The starting design is a nanobody that lies across helices, strands and loops of its target, an SIS domain-containing protein from unclassified Chloroflexota.

Target sequence: MDAPDLGRPSAYIDALHGVLARLDTDVVDAITEVLLRARDQGRTVFIIGNGGSPATSAHMATDLCKVTAVDGQPGVRAVSLPDNVALLTAWSNDAAYEYSFSGPLQAYLEPGDVLIAISASGRSPNVLEATRLANRMGAVTIGLTGFGGGELVRIAQISLVADAHDYGLVEDAHLAVNHALTAAVKARLRDQLREAQAEAA

Starting nanobody: QVQLQESGGGLVQAGGSLRLSCAASGTIDSESLEGWYRQAPGKEREFVATIIFDRYIFYADSVKGRFTISRDNAKNTVYLQMNSLKPEDTAVYYCAVTLFSSSMYNYWGQGTQVTVSS

Structure prediction before any mutation:
Amino acid sequence: MDAPDLGRPSAYIDALHGVLARLDTDVVDAITEVLLRARDQGRTVFIIGNGGSPATSAHMATDLCKVTAVDGQPGVRAVSLPDNVALLTAWSNDAAYEYSFSGPLQAYLEPGDVLIAISASGRSPNVLEATRLANRMGAVTIGLTGFGGGELVRIAQISLVADAHDYGLVEDAHLAVNHALTAAVKARLRDQLREAQAEAA
Amino acid sequence: QVQLQESGGGLVQAGGSLRLSCAASGTIDSESLEGWYRQAPGKEREFVATIIFDRYIFYADSVKGRFTISRDNAKNTVYLQMNSLKPEDTAVYYCAVTLFSSSMYNYWGQGTQVTVSS
């Protein structure tokens, strides 16, 4: 059943279970380790996406900044670029929508920073342009995709592909990955802090 | 500064094998992201394979099962074993390294040509 009747809530939930079960957790683990090193090196994690993915982007930035701030220590420095609507619309209106994220990144991104590029189709032109720019600027690029990965998996350094051809299922999987990443980073930072406190004592 | 030098490219018949090497001049530890990328004429550079932190290994779908990335820590070298080569694998192959233990900068080699004849 490659295309279940997603108009039935039970069928949708069953399909989502399958999508989550097929996620490559080695990719999630690799991303967790990148985020930990980005934090340790004082690097910024920028997050982008279109449609429903700006909401995921804002949520992920919130969780990375706040939820991973444990025991008085700062969390991961994360920024959701779609949150700045003025900047988004300035680049879209004055240049083209395909530069809506790469334009802002030119001002903010530094070598060694991280880009998390969210595109359910993996083919969104503005997400692809931002990923290409981030690669050229020496950033670590991470793609969150679906629909077989599209072009994004060909240009990002690390890619997670939610195995579904439905925007809802893919977006649900991306949010689940956000929470999994946040929980893992939080747990690792708490363990590191406890180890450091024990050594200092 | 790290300098990367690719070698092992060349001309090979379809179905054949090549092993690419990427030797680094500077110190590279396990706190790294090493990868191979390729660029065919008139096309964009594309991802081929990566080793992350000497542990997590990922491949592009187009090369899974045919290519193997590996690292020799003692030689400070990253390899790409390419088996069952196809004409569509023809490209300049680049290695790249991001060092996480220092600056997280991404270093690129000069590239090595792989040509697969039908």

Residues are numbered sequentially along each chain, with no antibody scheme. All structures and outcomes here come from computer prediction, and real binding may differ.

The binder's CDR2 residues Ile52, Phe53, Tyr56 and Phe58 cover the target's helix from Asp26 to Arg37. In CDR3, Phe100 and Met104 sit farther along, near the target's Val34, Arg37, Gln41 and Gly112. The binder's Glu31, Glu44 and Glu46 form salt bridges with the target's Arg37, Arg132 and Arg154, respectively. This design is our current lead.

We begin with L33I, S101T and M104F. In CDR1, Leu33 rests on the target's Ile158; in CDR3, Ser101 grazes its Gln41, and Met104 packs against its Ala38, Gln41 and Gly112. The modelled interaction holds steady, so the lead stays. Phe104 meets the target's Gln41, Arg43 and Gly112, but Ile33 and Thr101 make only glancing contacts, and two CDR3 backbone hydrogen bonds disappear. Gains and losses may cancel.

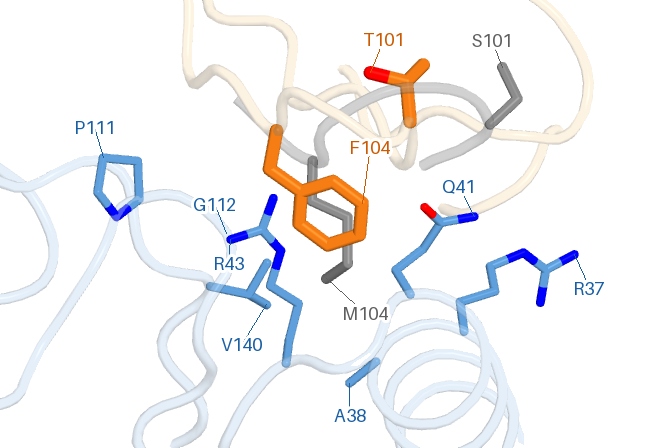
M104F and S101T near the target's Gln41, Arg43 and Gly112, with old side chains gray, new ones orange and target residues blue. Throughout, dashed lines are the polar contacts of just the one model drawn; the text goes by what most predictions agree on, which may be fewer bonds.

Next come I52V, Y56F and M104W. Ile52 touches the target's Ala30 and Ile158, Tyr56 its Asp26, Asp29 and Ala30, and Met104 the patch around its Gln41. Again the predicted interaction hardly moves, and we keep the lead. Val52 retains only the Ile158 contact, and bulky Trp104 finds no stable partner. Phe56 adds the target's Glu33, which also forms a salt bridge with the binder's Arg55, perhaps compensating.

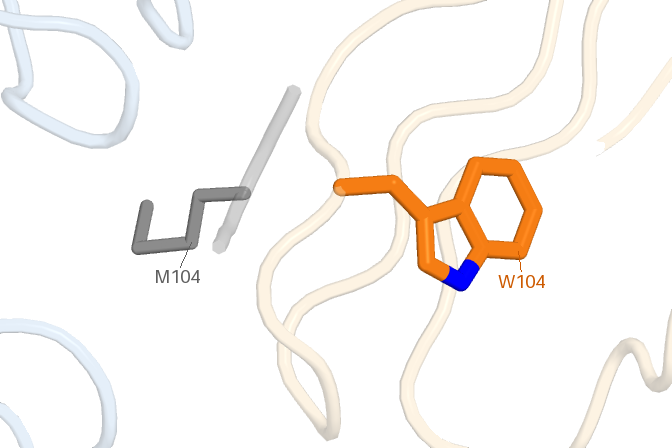
M104W, with the old binder overlaid on the new pose and no target residue near enough to draw.

Now take N106Q, where CDR3's Asn106 just brushes the target's Gly138 and Gln157. The modelled interaction gets stronger, and this becomes the current lead. Gln106 packs against the target's Gly138, probably because its extra methylene gives the amide more reach. The binder's framework Tyr37 also settles onto the target's Gln157, although Phe100 gives up its Val140 contact and its hydrogen bond to Gln41.

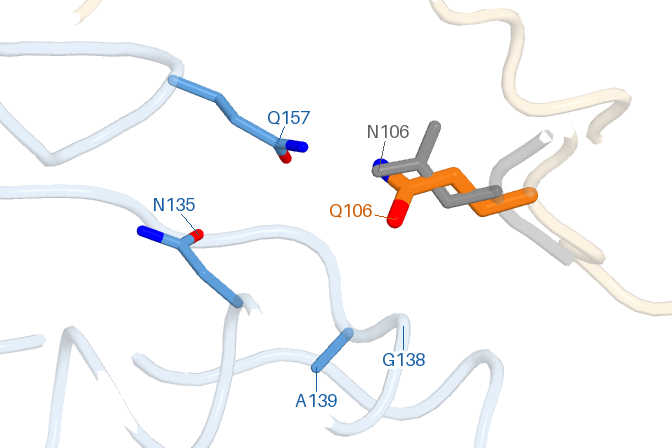
N106Q beside the target's Asn135, Gly138, Ala139 and Gln157.

On that lead we try E31D, F100L and M104F. CDR1's Glu31 pairs with the target's Arg37, Phe100 lies on its Val34 and Arg37, and Met104 now spans its Arg37, Ala38, Gln41, Arg43 and Gly112. The set is expected to hurt badly. Asp31 keeps the salt bridge, but Leu100 barely reaches the target, Phe104 moves toward the target's Pro111 and Gly138, and the binder's Ser103 loses its backbone hydrogen bonds. CDR3 seems to have slipped.

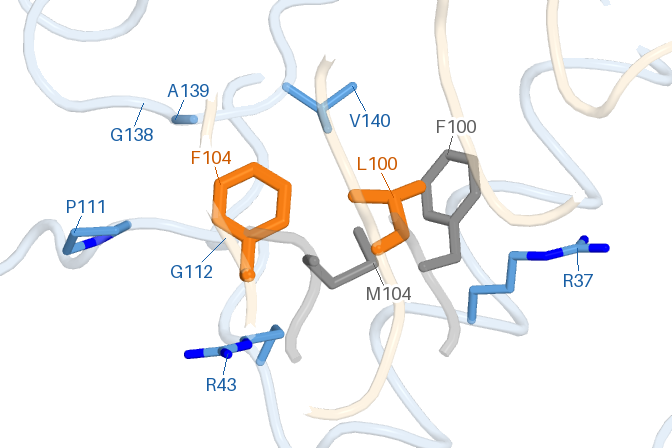
M104F and F100L near the target's Arg37, Pro111, Gly112 and Val140.

What about F100L alone, replacing the ring that lies on the target's Val34 and Arg37? The modelled interaction gets much weaker. Leu100 only skims the target's Val34, Arg37 and Val140, and the binder's Tyr37, Phe53 and Ser103 each lose contact elsewhere. Leucine is hydrophobic too, so the missing ingredient is probably the broad, flat ring, which suits an arginine side chain. This mutation could account for the previous result as well.

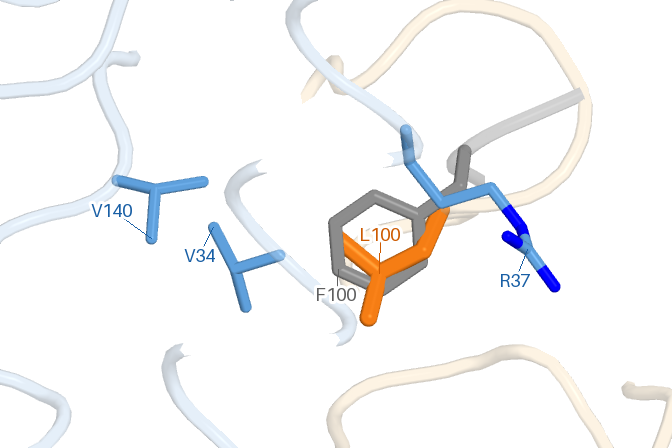
F100L against the target's Val34, Arg37 and Val140.

Another design combines F58L, S101H and M104H. Phe58 covers the target's Asp26, Val27 and Ala30, Ser101 grazes its Gln41, and Met104 occupies the patch from Arg37 to Gly112. Here the predicted interaction weakens sharply, and the pose shifts. Leu58 moves to the target's Ile158, His101 still only brushes Gln41, and His104 has no lasting contact. Losing hydrophobic packing at two separate places may unseat the binder.

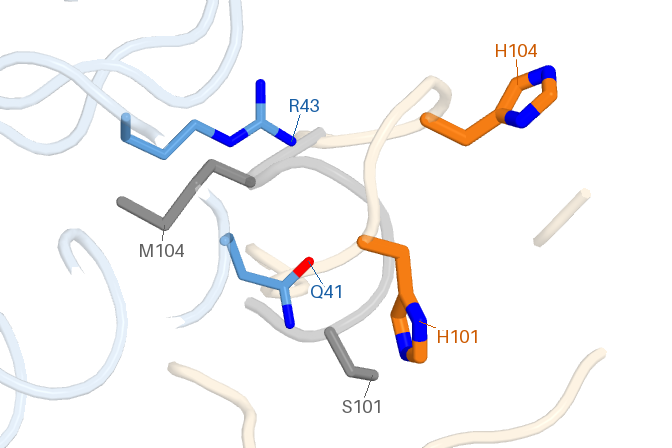
M104H and S101H near the target's Gln41 and Arg43, with the old binder overlaid on the new pose.

Consider I52F, F100Y and S102R. In the current lead, Ile52 rests on the target's Ile158, Phe100 on its Val34 and Arg37, and Ser102 lightly on its Gln41. Together they are expected to hurt a great deal. Yet Phe52 and Tyr100 both widen their packing, and the backbones of Tyr100 and Arg102 hydrogen-bond to the target's Gln41. The binder's Phe53, however, comes off Val34 and Arg37, so larger side chains may be crowding a neighbour.

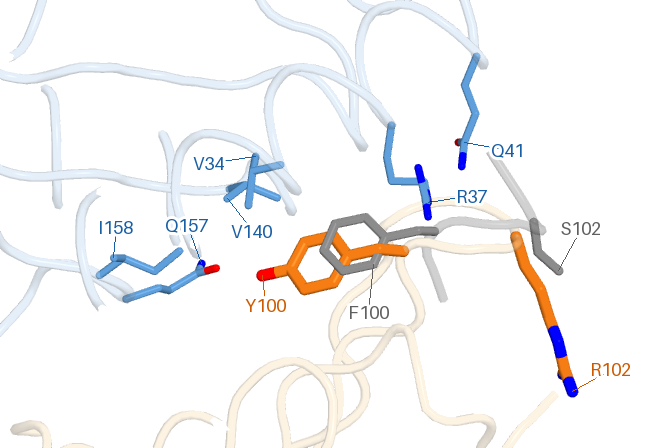
F100Y and S102R near the target's Val34, Arg37, Gln41 and Val140.

Then we test S101T by itself, at a serine that scarcely reaches the target's Gln41. The modelled interaction is essentially unchanged, and the lead stands. Thr101 makes the same faint contact, so its added methyl apparently has little to press against.

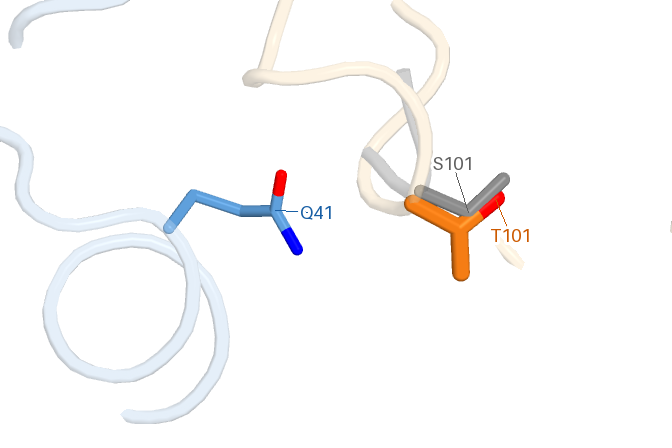
S101T beside the target's Gln41.

We turn to F100L, S103G and M104G. Phe100 lies on the target's Val34 and Arg37, Ser103 hydrogen-bonds through its backbone to Gln41 and Arg43, and Met104 fills the adjoining patch. The modelled interaction gets far weaker. Leu100 still meets the target's Arg37 and Gly103 finds a backbone bond to Gly112, but Gly104 hardly touches anything. F100L is already costly, and neighbouring glycines probably leave the loop looser, with less to pack.

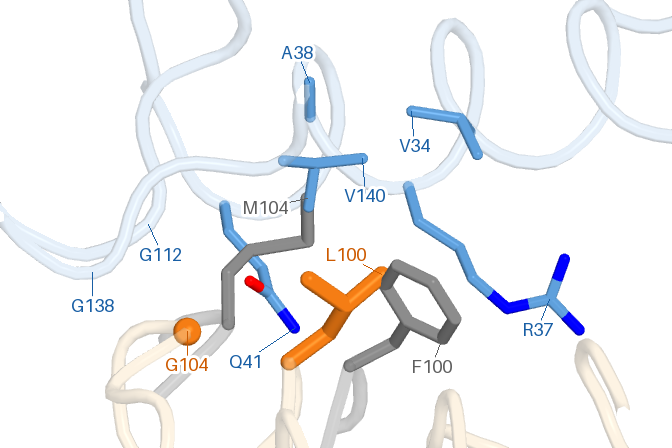
M104G and F100L near the target's Val34, Arg37, Gln41 and Gly112.

The next design carries I52T, Y56K and F100Y, changing the residues that touch the target's Ile158, its Asp26, Asp29 and Ala30, and its Val34 and Arg37, respectively. This is expected to hurt severely. No reliable pose emerges, so we have no new contacts to read. Lysine might seem suited to those aspartates, but stripping hydrophobic surface from CDR2 may cost more than the charge returns.

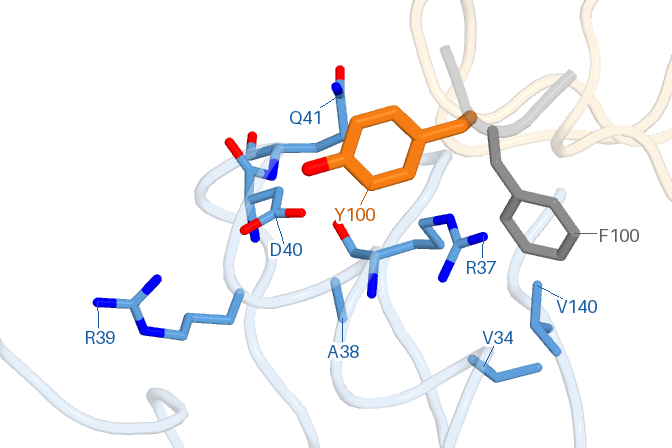
F100Y overlaid on the earlier design's pose, near the target's Val34, Arg37 and Gln41.

Now look at F53W, F58I and S102D. Phe53 packs on the target's Glu33, Val34 and Arg37, Phe58 on its Asp26, Val27 and Ala30, and Ser102 skims its Gln41. The modelled interaction gets considerably weaker. Trp53 misses the target's Val34, Ile58 trades Asp26 and Ala30 for Ile158, and Asp102 stays peripheral. Both replacements of Phe58 accompany large losses, hinting that its ring matters, though neither comes alone.

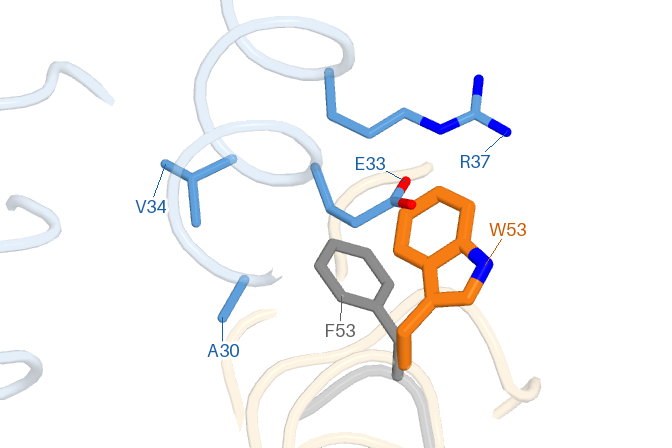
F53W against the target's Ala30, Glu33, Val34 and Arg37.

Here we have F53L, S102G and Q106N. Phe53 touches the target's Glu33, Val34 and Arg37, Ser102 grazes its Gln41, and Gln106 rests on its Gly138. The predicted interaction falls off steeply. Leu53 loses the target's Val34, while Gly102 and Asn106 keep their predecessors' contacts. The binder's Tyr37 leaves the target's Gln157, and Ser103 loses its bond to Gln41. Undoing the helpful N106Q probably contributes, and glycine may loosen the loop.

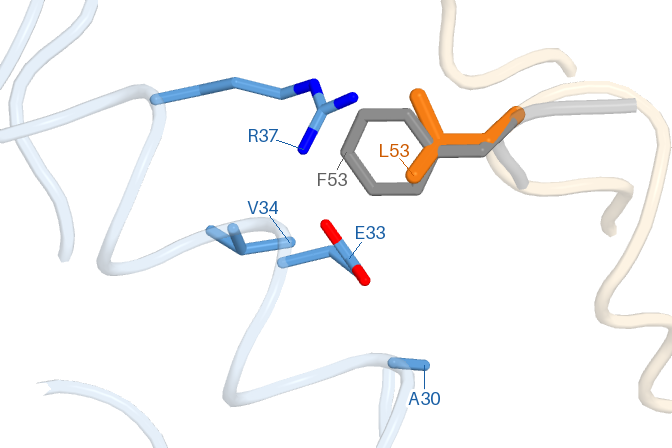
F53L, from the triple mutant, near the target's Glu33, Val34 and Arg37.

We can isolate F53L, again removing the ring from the target's Glu33, Val34 and Arg37. It is expected to make little difference, and the lead remains. Leu53 holds the target's Glu33 and Arg37, while both it and Phe100 lose Val34. A ring seems dispensable here, which points to the other mutations, or their combination, in the preceding design.

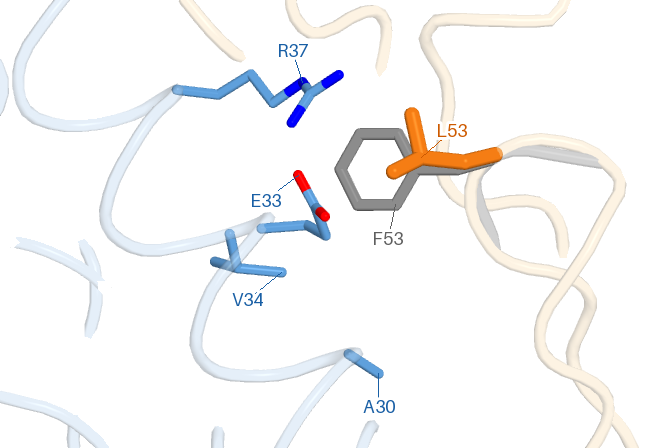
F53L alone, beside the target's Ala30, Glu33, Val34 and Arg37.

Now combine F53L with S103G and M104F. Phe53 sits on the target's Glu33, Val34 and Arg37, Ser103's backbone bonds to its Gln41 and Arg43, and Met104 contacts its Arg37, Ala38, Gln41, Arg43 and Gly112. The combination is expected to help, and all three enter the current lead. Leu53 behaves as before, and Gly103 keeps both hydrogen bonds, which need no side chain. Phe104 retains methionine's partners and adds the target's Val34, Val114 and Val140. Earlier designs with Phe104 bring no gain, so glycine's flexibility may let the ring settle among these valines, though no single mutation can take the credit.

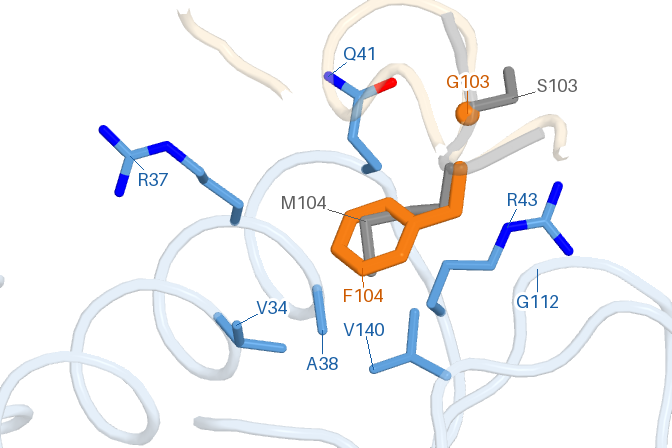
M104F and S103G among the target's Val34, Arg37, Ala38, Gln41, Arg43 and Val140.

From this lead we make T50N, F104E and Q106M. CDR2's Thr50 brushes the target's Gln157, Phe104 sits among its valines, and Gln106 rests on its Gly138. The modelled interaction gets dramatically weaker. Asn50 hydrogen-bonds to the backbone of the target's Gln157, and Met106 packs on Gly138 and Gln157, but Glu104 has no steady partner. A carboxylate probably cannot replace a ring on this partly hydrophobic patch, even with arginines nearby.

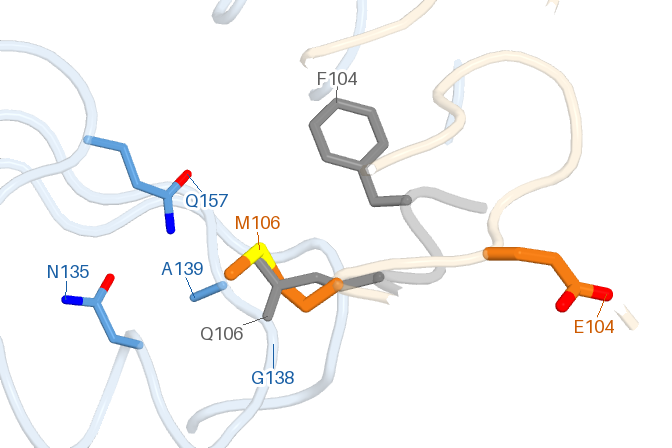
F104E and Q106M, with the old binder overlaid on the new pose, near the target's Gly138 and Gln157.

Take L53E, F104S and Q106L. Leu53 touches the target's Glu33 and Arg37, Phe104 its valine-lined patch, and Gln106 its Gly138. These are expected to hurt heavily, and no trustworthy pose is found. We can only infer why: serine would leave the patch uncovered, and Glu53 could repel the target's Glu33.

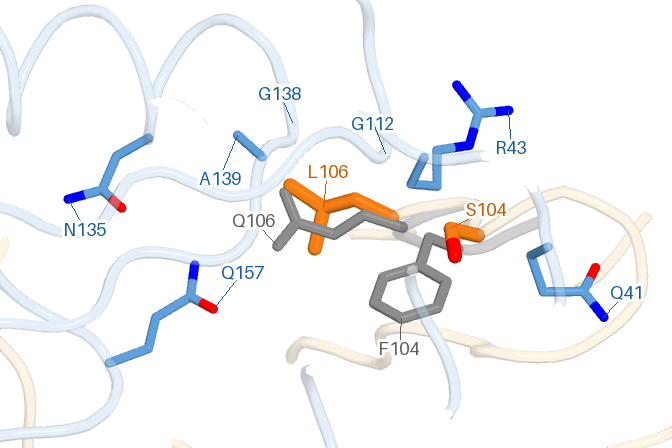
F104S and Q106L overlaid on the earlier design's pose, near the target's Gln41, Arg43, Gly112 and Gly138.

The best design overall therefore carries F53L, S103G, M104F and N106Q. Its modelled interaction is much stronger than the starting design's, and its interface is predicted with confidence.

Final nanobody: QVQLQESGGGLVQAGGSLRLSCAASGTIDSESLEGWYRQAPGKEREFVATIILDRYIFYADSVKGRFTISRDNAKNTVYLQMNSLKPEDTAVYYCAVTLFSSGFYQYWGQGTQVTVSS

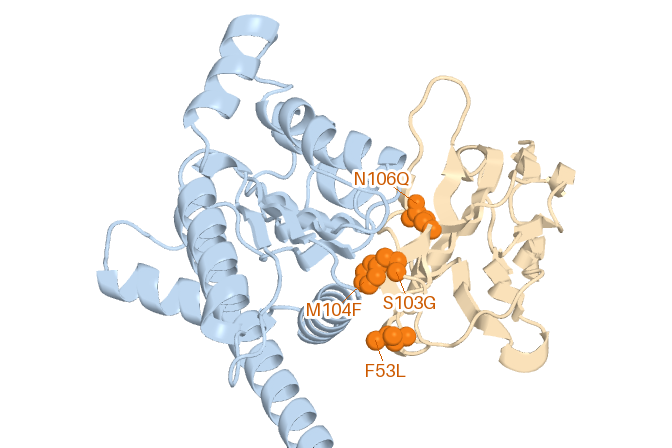
The whole final complex, target pale blue and binder pale orange, with side chains that differ from the start as orange spheres.

So what does this target want from a binder? The predictions favor phenylalanine at 100, against the target's Arg37, and glutamine over asparagine at 106, reaching its Gly138. They favor Phe104 on the patch lined by the target's Val34, Val114 and Val140, in company with Leu53 and with Gly103, whose backbone bonds to the target's Gln41 and Arg43. Position 53 accepts leucine or phenylalanine, and 101 serine or threonine. The best design also keeps Ile52, Tyr56 and Phe58 as CDR2's packing surface, and the salt bridges from Glu31, Glu44 and Glu46, though none of these is tested alone.

The clearest thing to avoid is leucine at 100. On weaker evidence from combined mutations, the predictions also disfavor tyrosine there, losing the ring at 58, and small, polar or charged residues at 104. New contacts can accompany a weaker predicted interaction, so judge each side chain by what happens to its neighbours too.